Tuning a nanobody against a Chitinimonas DUF1579 protein

The starting design is a nanobody that sets all three CDR loops and some framework against a DUF1579 domain-containing protein from Chitinimonas. All structures and binding outcomes here are computed, not measured.

Target (possibly one domain of the protein): MSMNEAALAEHRWLARLVGEWAYESECDMGPEQGTGKMSGTEIVRPFGDLWVIGEGSYGSGADSWQSIITLGYHIVDKRFVGTFVANTMTHMWVYSGTLEGDTLTLDAEGPDFHSGKTTQYQDILQIQDSASRTLTSRMLTAEGQWVQIMKASYRRKA

Starting nanobody: QVQLQESGGGLVQAGGSLRLSCAASGRTFMILLMGWFRQAPGKEREFVAAVFRQTGSTYNADSVKGRFTISRDNAKNTVSLQMNSLKPEDTAVYYCAAQWNLDSGVDEFKYWGQGTQVTVSS

Here is the predicted structure of the unmutated complex.
Amino acid sequence: MSMNEAALAEHRWLARLVGEWAYESECDMGPEQGTGKMSGTEIVRPFGDLWVIGEGSYGSGADSWQSIITLGYHIVDKRFVGTFVANTMTHMWVYSGTLEGDTLTLDAEGPDFHSGKTTQYQDILQIQDSASRTLTSRMLTAEGQWVQIMKASYRRKA
Amino acid sequence: QVQLQESGGGLVQAGGSLRLSCAASGRTFMILLMGWFRQAPGKEREFVAAVFRQTGSTYNADSVKGRFTISRDNAKNTVSLQMNSLKPEDTAVYYCAAQWNLDSGVDEFKYWGQGTQVTVSS
Repeated sequence: MSMNEAALAEHRWLARLVGEWAYESECDMGPEQGTGKMSGTEIVRPFGDLWVIGEGSYGSGADSWQSIITLGYHIVDKRFVGTFVANTMTHMWVYSGTLEGDTLTLDAEGPDFHSGKTTQYQDILQIQDSASRTLTSRMLTAEGQWVQIMKASYRRKA
Repeated sequence: QVQLQESGGGLVQAGGSLRLSCAASGRTFMILLMGWFRQAPGKEREFVAAVFRQTGSTYNADSVKGRFTISRDNAKNTVSLQMNSLKPEDTAVYYCAAQWNLDSGVDEFKYWGQGTQVTVSS
């Protein structure tokens, strides 16, 4: 009996994320500070043939922070799966996702920022080409409306 | 590291309007969202409105929907709360607050202003 599952197309799709990426998320900080950018690097490595692990580093000095994302595909349930943690928060994001074309939608639950009750979130990852991808995050309000809360760009480093 | 300063409170007649402002200073680029909370005498602090700084997306509590509008001006590093059709029930100390992650609820907002009093007379 083999102890290893054979990789499927979904696992190979995740492998397209492997590499070193420049991260950028921006907010206009006003005339004296100009356009504020949270910039950083994410290094995505294979973990065997079935998973990828991304390690992000953002900011510098006392403002630096880090993240870890894990992504896989559960063959039996036919769902993408994973986790996201950051060293600035205590909530672990647990993903369940679907792929349509080159857009991976990762559903997760997390706290509603004003009540602490659980609500739905989506992290939407889109591969644009071999050198670029985007991440958009949105949150479901109590009124049932999706509100975009973050958007970032990744560009592959040489 | 982040300091928040409210302004614009005062006394207003029912049906009137006020505009609150909150200036942020310090290491503000890390802030994910800013918002307003209020606390009336003898009551718990309650959420009023918030705006996500990067996207401009907003959220209002049901009790103020249609009457209050939160807005941001990232160029001036401020958020504002336009309060219209004010009622005596809106009387409270209004606090500006900021959060740089989506940890849990109102108890997890990291930065708070000192508050500004809004009094709505009948």

Numbering runs sequentially along each chain, without an antibody scheme. The binder's Leu33, Phe47, Ala50, Phe52, Tyr59, Leu102 and Phe109 gather around target Phe113, a loop residue. CDR2 hydrogen-bonds to the target's strands, while CDR1 reaches target Met38, Asp63 and Trp65. Each design modifies the incumbent, the best so far, and is compared with it.

Design 1. Q99G, V106I and F109D all fall in CDR3, where Gln99 grazes target Phe113, Val106 rests on target His114 and Phe109 lies against target Phe113. The combination is predicted to be strongly deleterious, and no reliable pose emerges. Putting a carboxylate where two aromatic rings met is a plausible cause, though the changes cannot be separated.

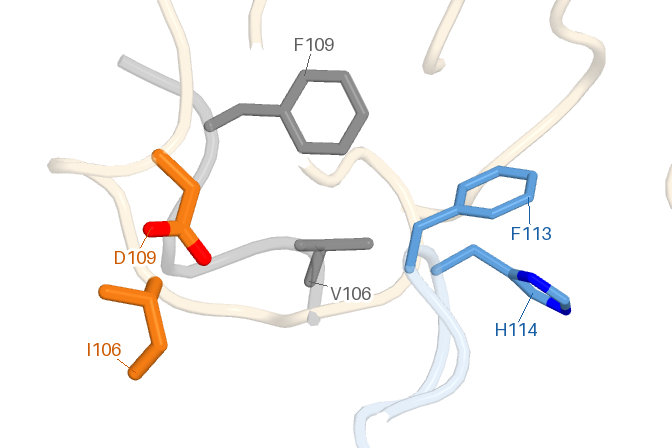
V106I and F109D overlaid on the earlier pose near target Phe113 and His114, with old side chains gray, new ones orange and target residues blue. The close-ups each come from a single predicted structure, whose polar contacts are dashed; the description keeps to bonds found in a majority of the models.

Design 2. L102R replaces a CDR3 leucine that contacts target Phe113 and Tyr121. This is predicted to be beneficial and becomes the incumbent. The arginine lies against target Trp93 and Phe113 and forms a salt bridge with target Asp123. Its long stem probably preserves the packing while its charged tip finds a partner leucine cannot use.

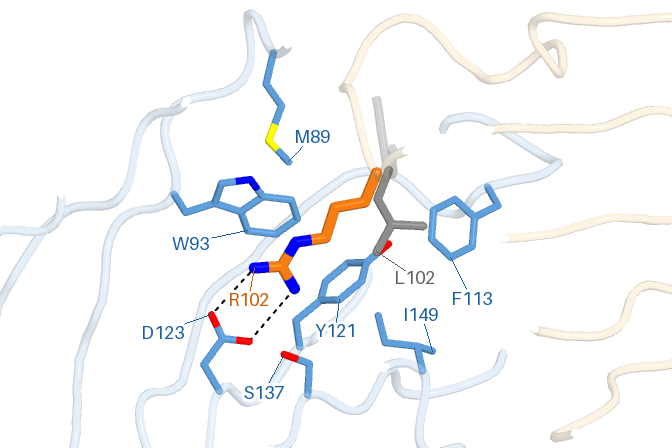
L102R among target Trp93, Phe113, Tyr121 and Asp123.

Design 3. Q54H, T58M and D107T come together. In CDR2, Gln54 hydrogen-bonds to target Ser25 and the backbone of target Glu26 and Lys151, and Thr58 brushes target Val147; CDR3's Asp107 has no steady partner. The prediction is strongly deleterious, with no dependable pose. Gln54 has the most to lose, and a histidine ring may not reproduce its bonds.

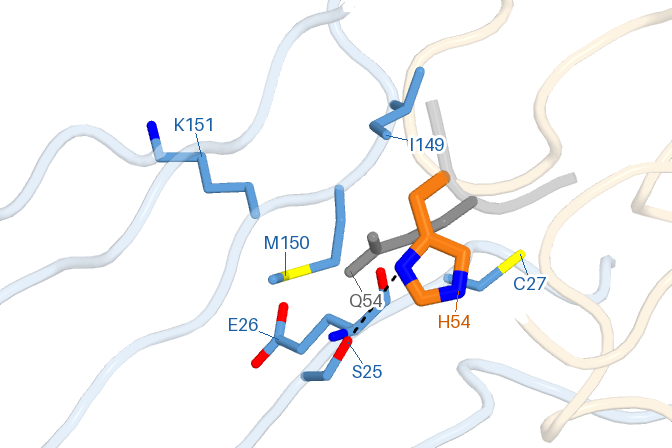
Q54H beside target Ser25, Glu26 and Lys151.

Design 4. L32M alters a CDR1 leucine touching target Phe113. The change is predicted to be neutral, so the incumbent stays. Methionine finds no lasting contact, suggesting that the leucine's packing contributes little.

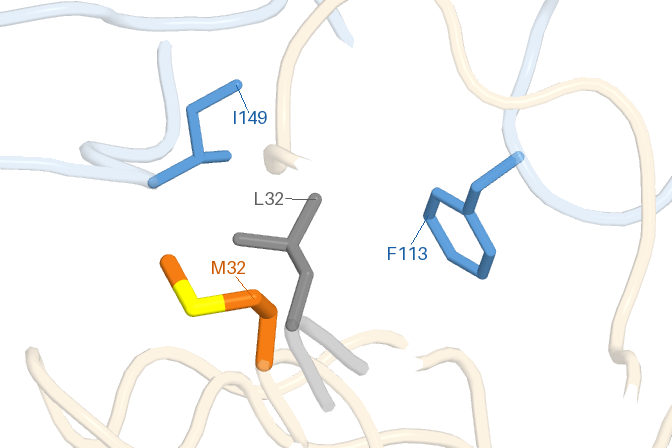
L32M near target Phe113 and Ile149.

Design 5. F29K swaps a CDR1 ring resting on target Met38 for a flexible cation. Predicted binding is essentially unchanged, and the incumbent holds. Lysine only skims target Thr35, Met38 and Asp63, while binder Arg27 gains contact with target Ala62. Small gains and losses in this loop may cancel.

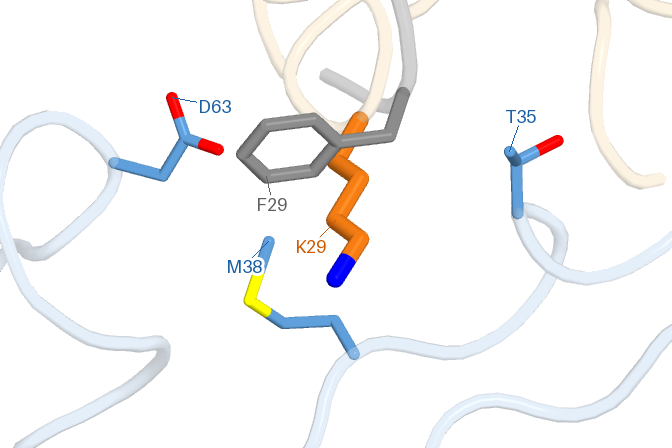
F29K near target Thr35, Met38 and Asp63.

Design 6. T58M now appears alone, at the threonine that brushes target Val147. It is predicted to be neutral and is not kept. Methionine makes no steady contact, which shifts suspicion for design 3 toward Q54H or D107T.

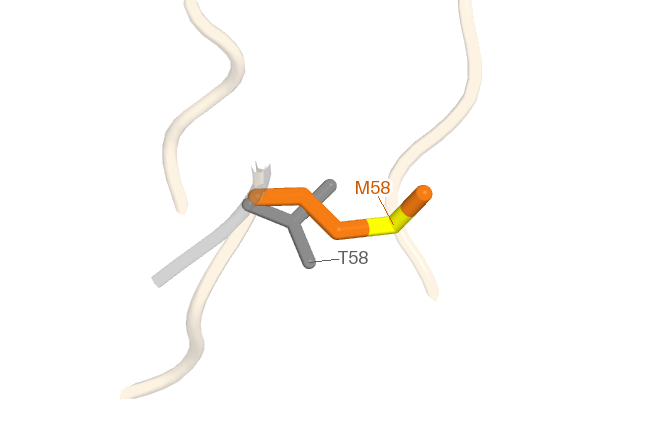
T58M, with no target residue close enough to draw.

Design 7. F52W enlarges a CDR2 ring lying on target Phe113 and Ile149. The larger ring is predicted to be beneficial and is carried forward. Tryptophan keeps both partners and also reaches target Met139 and Val147, likely covering this hydrophobic patch more completely.

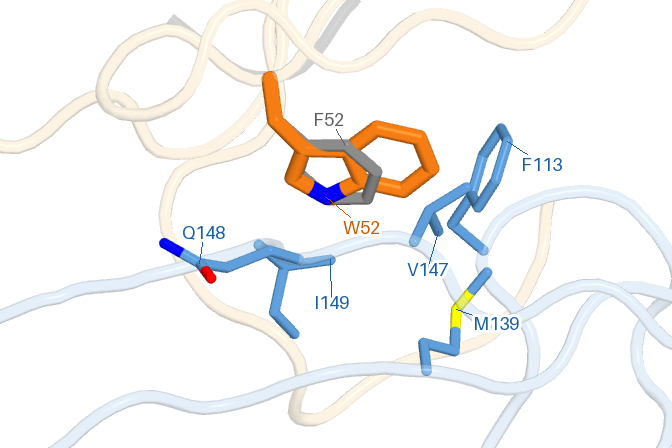
F52W against target Phe113, Met139, Val147 and Ile149.

Design 8. T28S and L32F in CDR1 accompany R53W in CDR2. Thr28 has no steady partner, Leu32 now just reaches target Ile149, and Arg53 leans on target Cys27 and Met29. Together they are predicted to be beneficial, giving a new incumbent. Phe32 settles onto target Ile149 and Met150, Trp53 keeps the arginine's partners, and Ser28 stays unengaged. Either ring could suit these nonpolar neighbors, but neither is tested alone.

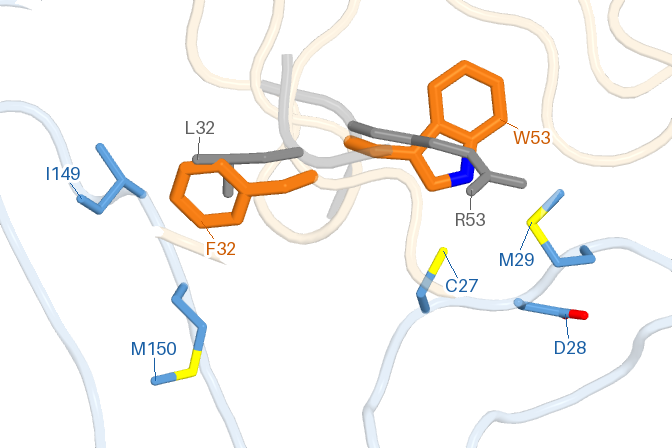
R53W and L32F near target Cys27, Met29, Ile149 and Met150.

Design 9. M30R, T55V and D103G touch one CDR each. Met30 contacts target Met38 and Trp65; Thr55 lies along target Gln148, Ile149 and Met150, bonding to the first one's backbone; Asp103 meets target Met89. The set is predicted to be beneficial and takes over as incumbent. Arg30 retains methionine's partners, Val55 trades the hydrogen bond for added packing on target Lys151, and Gly103 merely grazes target Trp93. The pose also shifts, so the gain cannot be assigned to one change.

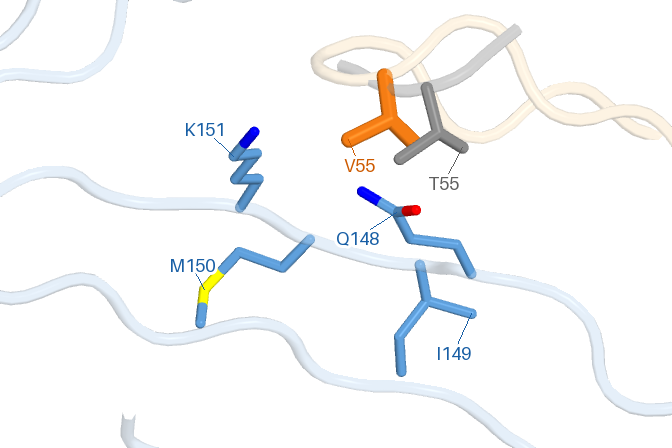
T55V along target Gln148, Ile149, Met150 and Lys151.

Design 10. S28L, F29V and G103D replace residues with only glancing contacts: Ser28 with target Ala62 and Asp63, Phe29 with target Met29 and Asp63, and Gly103 with target Trp93. The predicted effect is neutral, leaving the incumbent in place. Leu28 skims target Met29, Val29 meets target Asp63, and Asp103 returns to target Met89. These positions seem tolerant, unless opposing effects cancel.

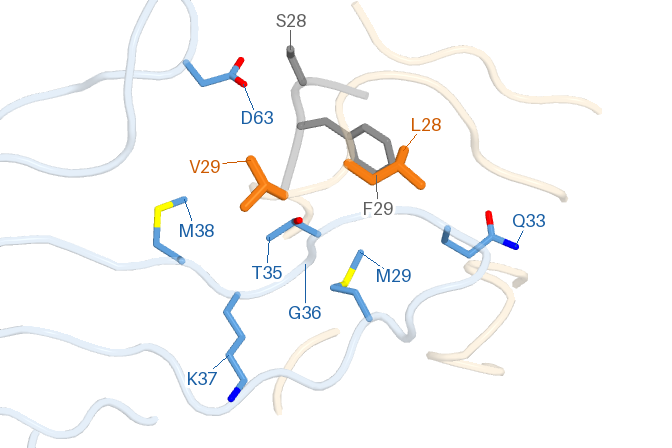
F29V and S28L near target Met29, Met38 and Asp63, with the old binder overlaid on the new pose.

Design 11. E108D shortens a CDR3 acid that only just reaches target Phe113. It is predicted to make no real difference and is left behind. Aspartate keeps the charge and loses a contact that was probably marginal.

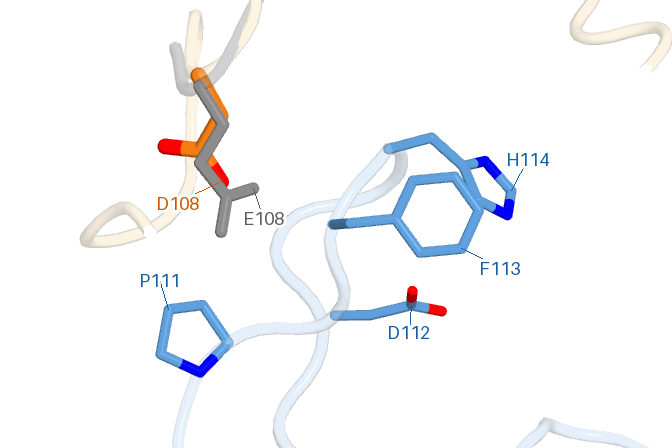
E108D near target Asp112, Phe113 and His114.

Design 12. Q54S comes with two reversions, R102L and G103D. Gln54 bonds to target Ser25 and the Lys151 backbone, Arg102 engages target Trp93 and Asp123, and Gly103 grazes target Trp93. This design is predicted to be strongly deleterious, and no trustworthy pose is found. Leucine cannot keep the salt bridge, and serine may be too short for glutamine's bonds. Since Leu102 and Asp103 coexist in the starting design, Q54S is the leading suspect.

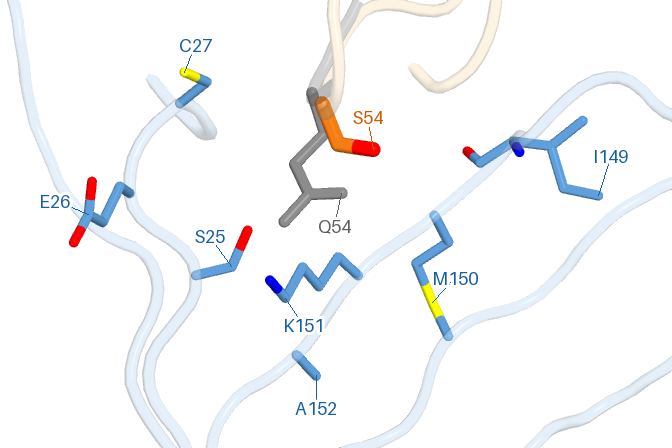
Q54S overlaid on the earlier pose, near target Ser25, Glu26 and Lys151.

Design 13. W100F and S104G trim CDR3, where Trp100 has no steady partner and Ser104 touches target His91. Predicted to be beneficial, the pair joins the incumbent. Phe100 remains unengaged and Gly104 skims target Pro111 and Asp112, while binder Arg27 regains a salt bridge with target Asp63. The local contacts do not explain the gain; glycine may let the loop settle differently.

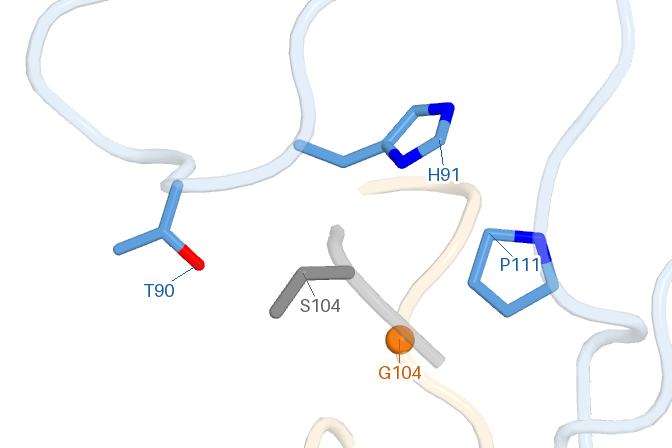
S104G near target Thr90, His91 and Pro111.

Design 14. Y59R replaces a CDR2 tyrosine that lies on target Phe113, Thr141 and Glu143 and hydrogen-bonds to the last. The swap is predicted to be deleterious, so tyrosine stays. Arginine gains a salt bridge to target Asp112 and a bond to target His114, but binder Gln99 and Val106 lose their bonds to that loop's backbone. The new pairing apparently costs more than it returns.

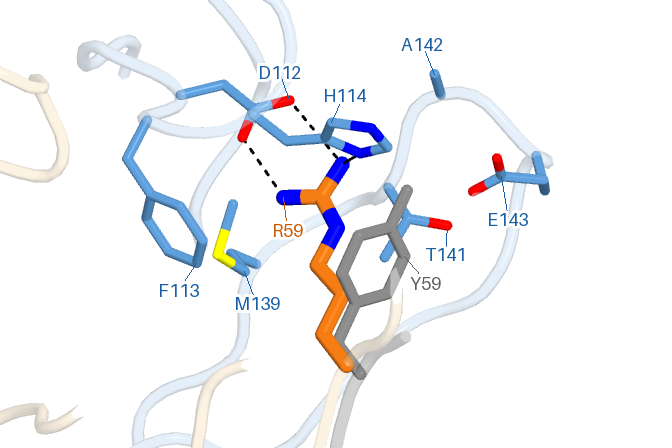
Y59R among target Asp112, Phe113, His114, Thr141 and Glu143.

Design 15. F29P, Q54R and G105D span the three CDRs. Phe29 contacts target Asp63, Gln54 bonds to the backbone of target Glu26 and Lys151, and Gly105 shares a backbone hydrogen bond with target Asp112. The result is predicted to be strongly deleterious. The pose moves, and none of the new residues holds a steady contact. Proline's rigidity, arginine's length or an acid beside target Asp112 could each be responsible.

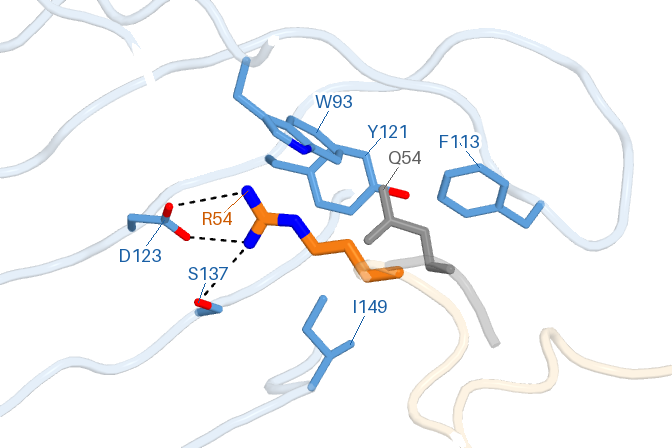
Q54R with the old binder overlaid on the new pose, showing target Trp93, Phe113, Tyr121 and Asp123.

The best overall is design 13, predicted to be a large improvement on the start, with a confidently modelled interface. It carries T28S, M30R, L32F, F52W, R53W, T55V, W100F, L102R, D103G and S104G.

Final nanobody: QVQLQESGGGLVQAGGSLRLSCAASGRSFRIFLMGWFRQAPGKEREFVAAVWWQVGSTYNADSVKGRFTISRDNAKNTVSLQMNSLKPEDTAVYYCAAQFNRGGGVDEFKYWGQGTQVTVSS

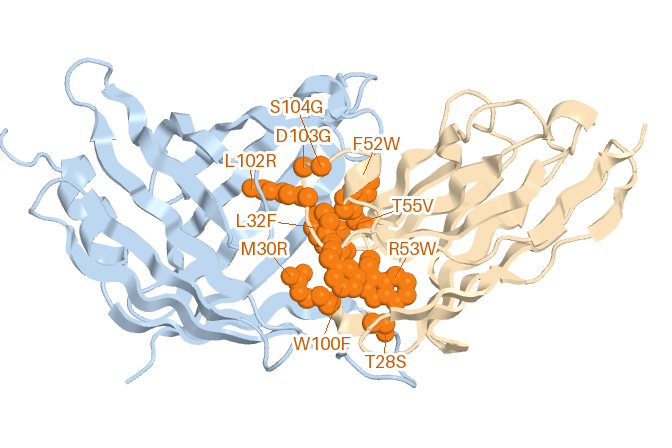
The final complex, with the target pale blue, the binder pale orange and side chains that differ from the start as orange spheres.

The predictions favor a binder that surrounds target Phe113 with nonpolar and aromatic side chains, including Tyr59 and Phe109, with Trp52 extending over target Met139, Val147 and Ile149. They favor arginine at binder position 102, lying against the target's aromatics and pairing with its Asp123. Phe32 and Val55 fit the target strand around Ile149, though their evidence comes from grouped changes.

The predictions also favor keeping binder Gln54 for its backbone hydrogen bonds: every design replacing it fares far worse, although each includes other changes. Binder positions 28, 29, 58 and 108 offer little predicted gain from the changes tested alone or in design 10. The things to avoid appear to be acids at binder positions 105 and 109, again inferred from groups, and a salt bridge gained at the expense of backbone bonds to the target's Phe113 loop.